Researcher: The target is dihydrofolate reductase from Micrococcaceae: MSPTHRSGTEQRMVGAIWAQTTDGVIGDAGTMPWQVPEDLAHFKRITEGHPVIMGRRTWESFPEKFRPLPGRTNIVLTSDAPAHDRLRAAGAQPASSLEQALELAERAAGSEEIWIIGGGKVYAETLHLIDTAIITVLDLNLDGDTRAPELGAQFTCSLSDPAEGWHTSKTNTGYRFESWQRTKDLTK

The starting binder is a nanobody, with residues numbered sequentially along each chain: QGQLVESGGGLVQPGGSLRLSCADAGSTYIFDIRAWYRQAPGKERELVARIIHPNLIRYADFVKGRFTISRDNAKSTLYLQMNSLKPEDTAMYYCARREYDPDYDIIYWGQGTRVTVSA

Computed backbone of the complex, before any changes:
Amino acid sequence: MSPTHRSGTEQRMVGAIWAQTTDGVIGDAGTMPWQVPEDLAHFKRITEGHPVIMGRRTWESFPEKFRPLPGRTNIVLTSDAPAHDRLRAAGAQPASSLEQALELAERAAGSEEIWIIGGGKVYAETLHLIDTAIITVLDLNLDGDTRAPELGAQFTCSLSDPAEGWHTSKTNTGYRFESWQRTKDLTK
Amino acid sequence: QGQLVESGGGLVQPGGSLRLSCADAGSTYIFDIRAWYRQAPGKERELVARIIHPNLIRYADFVKGRFTISRDNAKSTLYLQMNSLKPEDTAMYYCARREYDPDYDIIYWGQGTRVTVSA
């Protein structure tokens, strides 16, 4: 039984998805000064149909009319017990711990992929679980209060779109999509 | 906007195998979602499998273990390897690409290739 994949079923992937500037400033939805509609479409298409795990501030950064994110089980981490009833009433599933959030995600529709969608503390706390990071890199250089976690040597960029250079957004911001994979430890 | 061109369909006995191919010369995005759908007579078109990346693959529940989706970016070709075919798999099979465009939610479709599984 040990060491094993995550519980009970076929291969299950835990991913993280975020957008960052070239120097690593990440957005908290609703709090970043950029608008890249192509990234919003990308985010929707990657996560649609799968459970998403987020912190309470990320949940609150979405406009109320777009909460819960459609077509996805929305799991919100908070230890604030009074907030749990409000979150359920709003269509979210509250979780008091990462362990509980993962259990909820594993039971949700589309659980073959589980997506961590922010914010910075949640990315940092879940990095050890992540098989895949899908990162949008924005050709911007901004001061910000939250930075992406460092992936470290155990991740490699397996795909970049475009392969070189940048797409240009309708809002004139350069962007590219990257897929980072946890490497197998064949040399250690 | 290139065209999606499917091939590889045909008549096969239960338990047999087929490999579908889809040439897609028009794609400019590597992260576009590529998918196979099918439509049986009298039914709505349904997802069979989709791939964004070799580690981001989704199969419909009815497929698990029997079909494998893959893509070859150098050849701009999407594949569906179908094993252990059942009569219930009889359908027209369509290749699809879902374009990343904030103003349009467009799915490009091929014309389809017929798969018939009969004793």
């Amino acid at each position: 039984m040990s060491p094993t994949h995550r519980s009970g079923t076929e291969q299950r992937m835990v991913g993280a998805i975020w957008a960052q500037t070239t120097d690593g400033v990440i957005g908290d939805a609703g709090t970043m000064p950029w608008q890249v509609p192509e990234d919003l479409a990308h985010f929707k298409r990657i996560t649609e149909g799968h459970p998403v795990i987020m912190g309470r501030r990320t949940w609150e950064s979405f406009p109320e009319k777009f909460r819960p994110l459609p077509g996805r089980t929305n799991i919100v981490l908070t230890s604030d017990a009074p907030a749990h009833d409000r979150l359920r009433a709003a269509g979210a599933q509250p979780a008091s711990s990462l362990e509980q959030a993962l259990e909820l995600a594993e039971r949700a529709a589309g659980s073959e992929e589980i997506w961590i969608i922010g914010g910075g503390k949640v990315y940092a706390e879940t990095l050890h679980l992540i098989d895949t990071a899908i990162i949008t890199v924005l050709d911007l250089n901004l001061d910000g209060d939250t930075r992406a976690p460092e992936l470290g040597a155990q991740f490699t960029c397996s795909l970049s779109d475009p392969a070189e250079g940048w797409h240009t957004s309708k809002t004139n911001t350069g962007y590219r999509f990257e897929s980072w994979q946890r490497t197998k430890d064949l040399t250690k | 906007q290139g065209q999606l061109v499917e091939s590889g369909g045909g008549l096969v006995q239960p338990g047999g195998s087929l490999r579908l191919s889809c040439a897609d010369a028009g794609s400019t995005y590597i992260f576009d979602i590529r998918a196979w759908y099918r439509q049986a007579p009298g039914k709505e078109r349904e997802l069979v499998a989709r791939i964004i990346h070799p580690n981001l693959i989704r199969y419909a529940d009815f497929v698990k273990g029997r079909f494998t989706i893959s893509r070859d970016n150098a050849k701009s070709t999407l594949y569906l390897q179908m094993n252990s075919l059942k009569p219930e798999d009889t359908a027209m099979y369509y290749c699809a690409r879902r374009e990343y465009d904030p103003d349009y939610d467009i799915i490009y479709w091929g014309q389809g290739t017929r798969v018939t599984v009969s004793a």

Modeller: All structures and binding changes here are computed predictions, not laboratory measurements.

Researcher: Is the D105Y variant predicted to bind more strongly or more weakly than the starting design?

Modeller: More weakly. Asp105 in CDR3 forms a salt bridge with target Arg45, which neutral tyrosine cannot replace. The variant has no reliable pose, so that explanation is an inference.

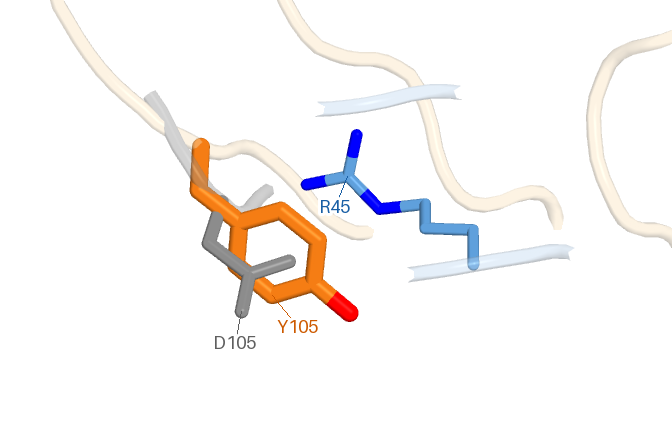
D105Y overlaid on the earlier pose near target Arg45, with the old side chain gray, the new one orange and target residues blue. In every panel, a dashed line is a polar contact in that particular model; the text counts only contacts that most of the models share.

Researcher: Should I expect Y104D to boost binding?

Modeller: No, expect a decline. Tyr104 in CDR3 only grazes target Arg45, and the variant cannot be placed confidently, so the contacts leave this unexplained.

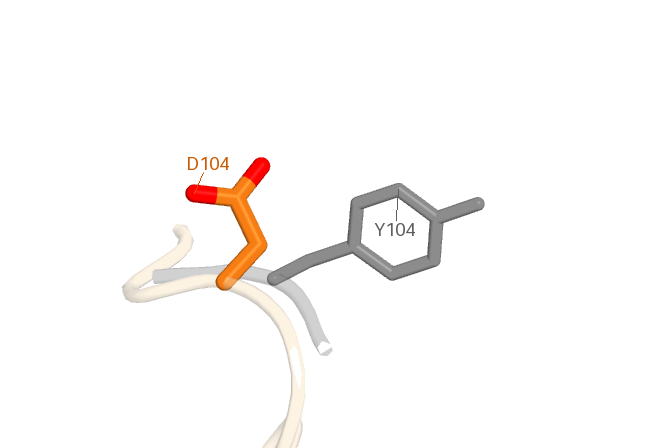
Y104D, with no target residue close enough to draw.

Researcher: Which way do Y29F and D105K together shift predicted affinity?

Modeller: Downward. Tyr29 in CDR1 rests against target His167 and hydrogen-bonds to target Tyr175. Phenylalanine lacks its hydroxyl, while Lys105 reverses the charge facing target Arg45. The pose is uncertain, and neither mutation can be blamed alone.

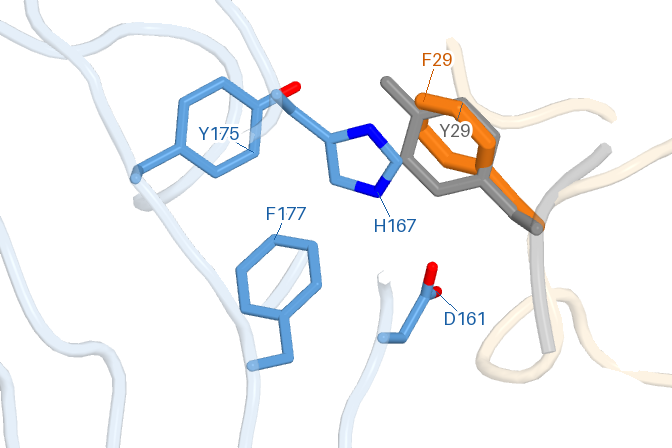
Y29F near target Asp161, His167, Tyr175 and Phe177.

Researcher: Does H53Y make a stronger or weaker binder?

Modeller: A weaker one, by prediction. His53 in CDR2 lies against target Leu159 and Ser179, hydrogen-bonding to the serine. No dependable pose emerges, but tyrosine may be too large here.

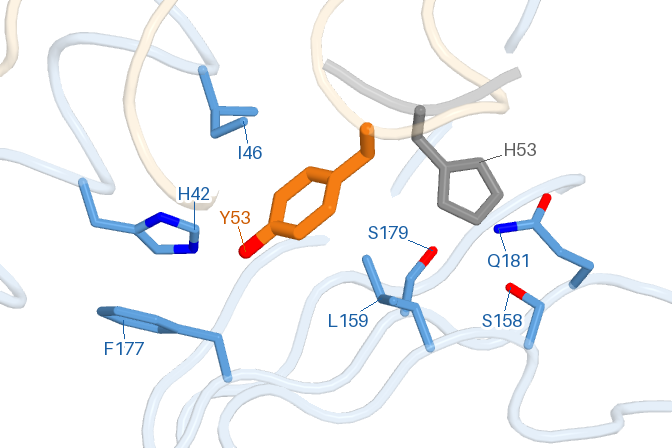
H53Y near target Leu159, Ser179 and Gln181.

Researcher: Is F31K likely to improve binding?

Modeller: No, a decline is predicted. Phe31 in CDR1 nestles among target His42, Ile134, Leu159, Asp161, Phe177 and Ser179. The variant's placement is unresolved, but burying a charge in this largely hydrophobic patch is probably costly.

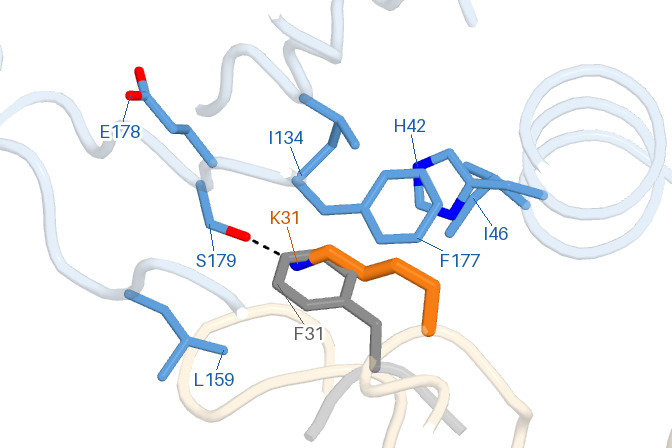
F31K near target His42, Ile134, Leu159 and Phe177.

Researcher: In which direction does F31H move affinity?

Modeller: Downward, in the prediction, with no trustworthy pose. Histidine keeps a ring but is smaller and more polar, suggesting that the same patch needs hydrophobic bulk.

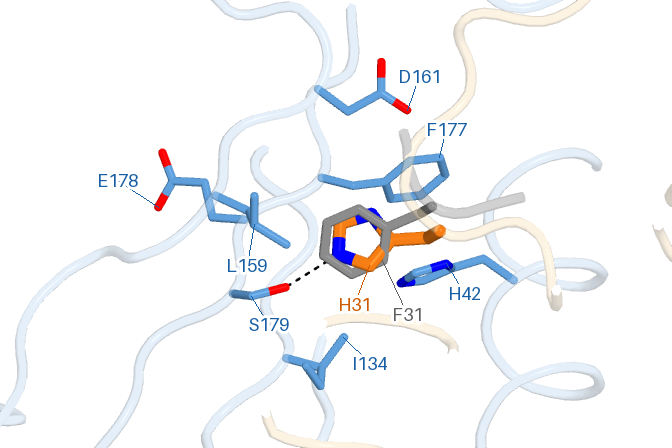
F31H near target Ile134, Leu159 and Phe177.

Researcher: Is the I106T variant stronger or weaker?

Modeller: Neither; predicted binding is about the same. Neither side chain at this CDR3 position touches the target consistently. Elsewhere, binder Asp32 gains a salt bridge to target Arg45, and binder Arg98 no longer sits near that like charge. However, binder Glu99 loses its backbone hydrogen bond to that arginine, and binder Tyr100 leaves target His42. These shifts may cancel, and the mutation is not kept.

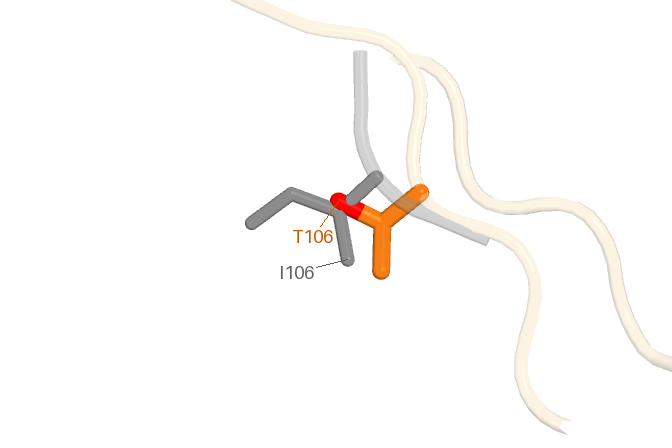
I106T, with no target residue within drawing range.

Researcher: Should I expect a boost from Y29E?

Modeller: No, expect weaker binding. Glutamate removes the ring that meets target His167 and may be repelled by target Asp161, though the variant's pose is uncertain.

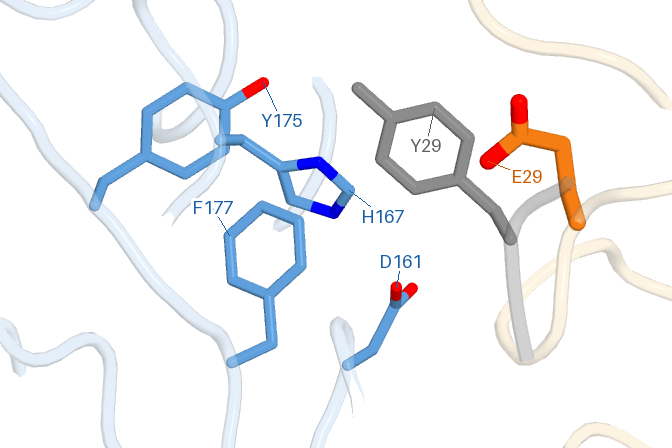
Y29E near target Asp161, His167 and Tyr175.

Researcher: Predict how R58H shifts affinity.

Modeller: Predicted affinity drops. Arg58 in CDR2 forms a salt bridge with target Glu112. No clear pose emerges, but histidine, shorter and mostly neutral, probably cannot sustain that pairing.

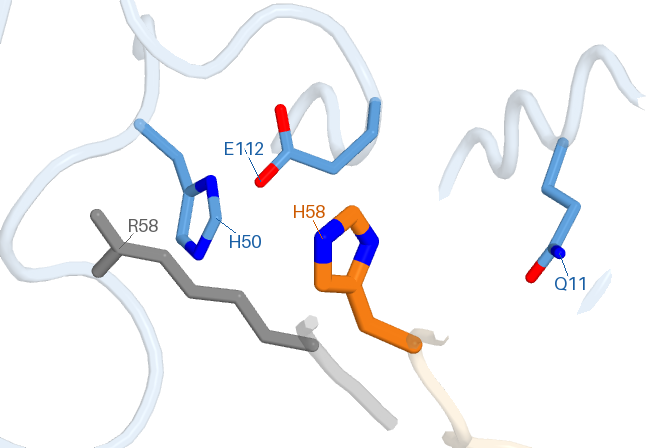
R58H near target Gln11, His50 and Glu112.

Researcher: With Y29T and L56W together, is binding stronger or weaker?

Modeller: Weaker, as modelled, so the starting design remains the current lead. Leu56 in CDR2 sits against target Trp115 and Ile134, where tryptophan might crowd, while threonine removes the ring facing target His167. The pose is unreliable, and either mutation could be responsible.

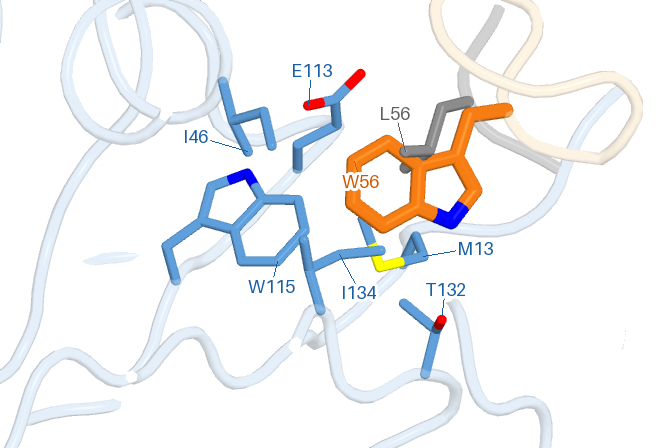
L56W near target Ile46, Trp115 and Ile134.

Researcher: Should I expect I30G with N55A to boost binding?

Modeller: Yes, a boost is predicted, and this becomes the current lead. Ile30 in CDR1 contacts target Leu159 and Asp161, while Asn55 in CDR2 hydrogen-bonds to target Gln181. Their smaller replacements only brush those partners, with Ala55 also skimming target Met13 and Thr132. Binder Phe31 loses its backbone hydrogen bond to target Asp161, and binder Asp105 loses its salt bridge. These losses do not explain the gain. Smaller residues may let the loops settle differently, but neither mutation earns separate credit.

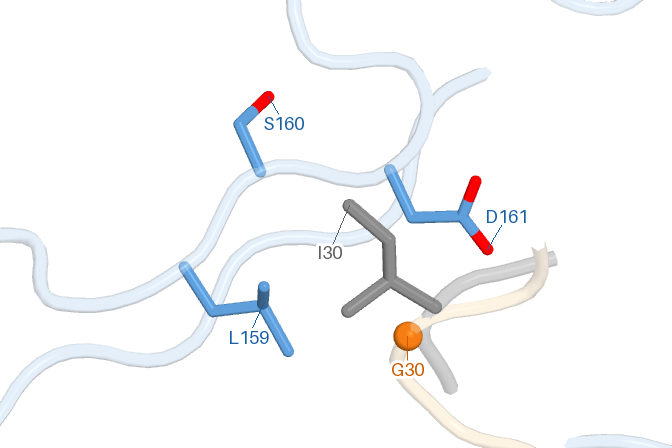
I30G near target Leu159, Ser160 and Asp161.

Researcher: Which way does D101T shift predicted affinity?

Modeller: Upward, and it is carried forward. Asp101 in CDR3, originally paired with target Lys170, only grazes target Ala41 and Arg45 in the current lead, so its charge may be dispensable. Threonine lightly touches that alanine. Binder Tyr100 trades contacts with target Glu38 and Arg45 for packing and a hydrogen bond with target Lys44, while binder Tyr29 gains a hydrogen bond to target Arg45. The benefit may therefore be indirect.

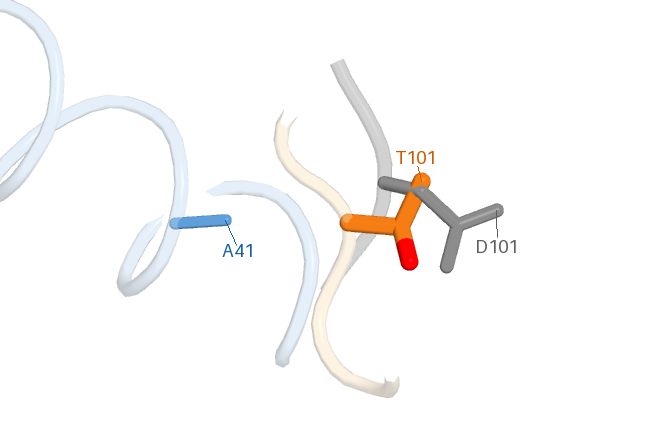
D101T near target Ala41.

Researcher: Is the F31Q variant stronger or weaker than the current lead?

Modeller: Far weaker, by prediction. Glutamine gives up phenylalanine's packing and merely skims target Arg45, Asp161 and His167. Binder Tyr29 also loses its hold on target His42 and Arg45. New contacts from binder Tyr100 to target Arg45 and Glu48 apparently cannot compensate for leaving the hydrophobic patch.

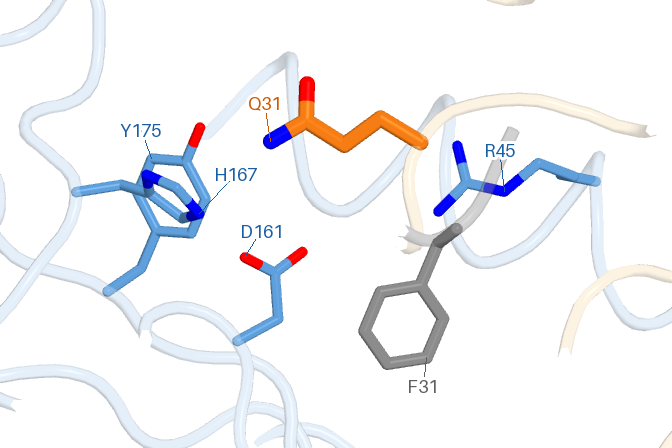
F31Q, with the old binder overlaid on the new pose, near target Arg45, Asp161 and His167.

Researcher: Is H53I likely to improve binding?

Modeller: Yes, a gain is predicted, and it joins the current lead. His53 hydrogen-bonds to target Ser158 and Ser179 at this stage, whereas isoleucine makes only light contact with target Ile134, Leu159, Ser179 and Gln181. Binder Leu56 also gains packing against target Ile46. A compact nonpolar residue may suit this spot better than bulky tyrosine, although H53Y has a different parent design.

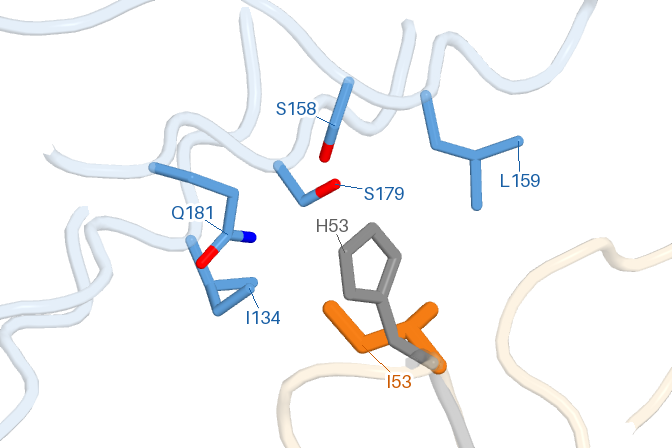
H53I near target Ile134, Ser158, Leu159 and Ser179.

Researcher: In which direction does Y29F alone move affinity?

Modeller: Predicted affinity rises, and the mutation is kept. Tyr29 now leans on target Phe177, while phenylalanine makes no lasting contact, and binder Gly30 loses a backbone hydrogen bond to target Asp161. The contacts do not account for this improvement.

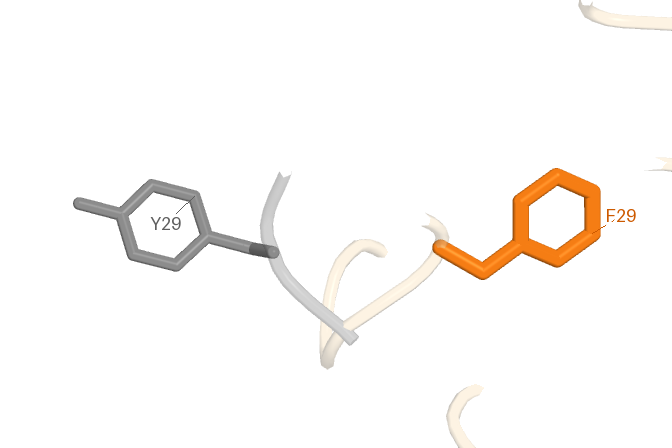
Y29F, with the old binder overlaid on the new pose and no target residue close enough to draw.

Researcher: Does R34L make a stronger or weaker binder?

Modeller: Neither; it is predicted to bind equivalently, so the current lead stands. Neither residue at this CDR1 position engages the target steadily.

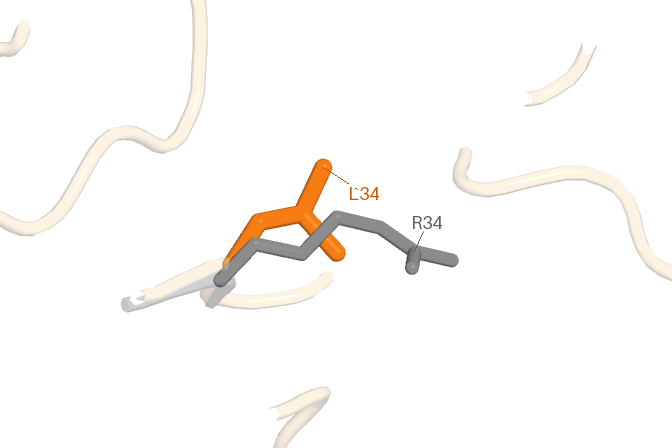
R34L, with no target residue within drawing range.

Researcher: Should I expect D105K alone to boost binding?

Modeller: No, expect little change, so it is not kept. Asp105 no longer has a steady partner. Lysine gains a salt bridge to target Glu48, perhaps offset as binder Pro102 leaves target Glu38 and binder Asp103 loses its bridge to target Lys170. Both mutations from round three are thus tolerated here, suggesting that the surrounding sequence matters.

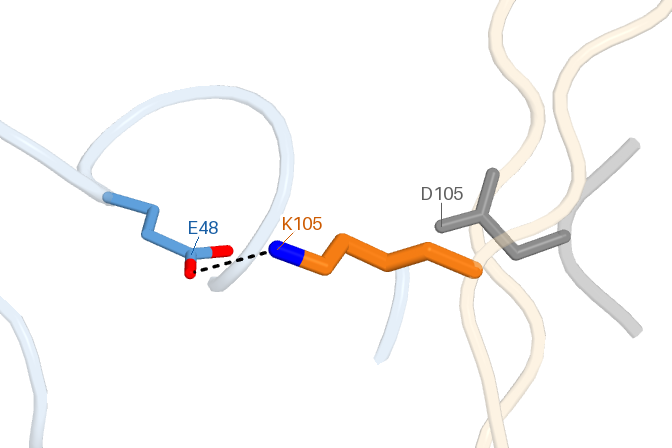
D105K near target Glu48.

Researcher: Predict how F31K shifts affinity in the current lead.

Modeller: Sharply downward, in the prediction, with no credible pose. Phe31 still fills the patch around target Ile134, Leu159 and Phe177, where charged lysine again seems poorly suited.

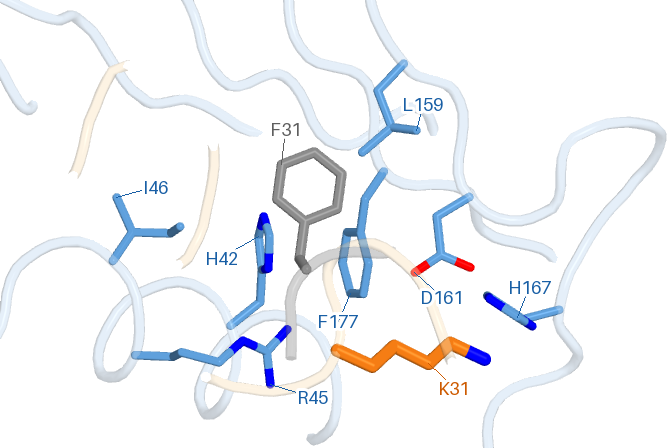
F31K overlaid on the earlier pose near target His42, Leu159 and Phe177.

Researcher: Which design is best overall?

Modeller: The one carrying Y29F, I30G, H53I, N55A and D101T, which has a confidently modelled interface and is predicted to bind far better than the start: QGQLVESGGGLVQPGGSLRLSCADAGSTFGFDIRAWYRQAPGKERELVARIIIPALIRYADFVKGRFTISRDNAKSTLYLQMNSLKPEDTAMYYCARREYTPDYDIIYWGQGTRVTVSA

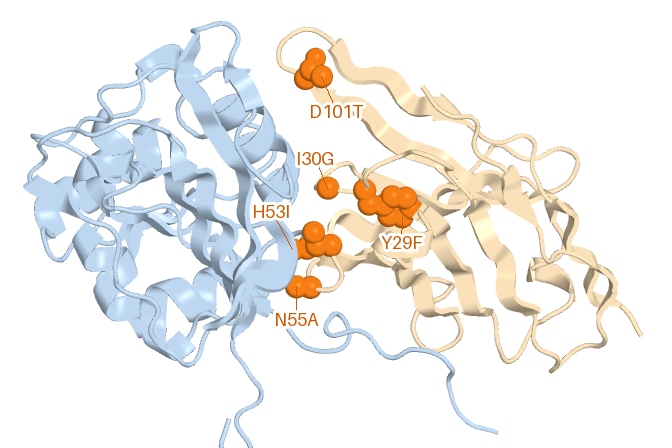
The final complex, with the target pale blue, the binder pale orange and side chains that differ from the start as orange spheres.

Researcher: What does this target want from a binder?

Modeller: The predictions favor phenylalanine at binder position 31, against target Ile134, Leu159 and Phe177. Binder Ile52 and Leu56 add aliphatic packing around target Ile46 and Trp115. Charges pair up too: binder Arg50, Arg58 and Asp103 meet target Glu113, Glu112 and Lys170, respectively. Binder Ile33 and Tyr100 rest against target Arg45, and binder Pro102 against target Pro37 and Glu38. Of these binder positions, only 31 and 58 are probed individually.

Around that core, the predictions favor small residues at binder positions 30 and 55 as a pair, isoleucine at 53, threonine at 101 and, in that setting, phenylalanine at 29. On the starting design, they disfavor glutamate at 29, tyrosine at 53 or 105, histidine at 58 and aspartate at 104. Most consistently, they argue against polar or charged replacements for binder Phe31.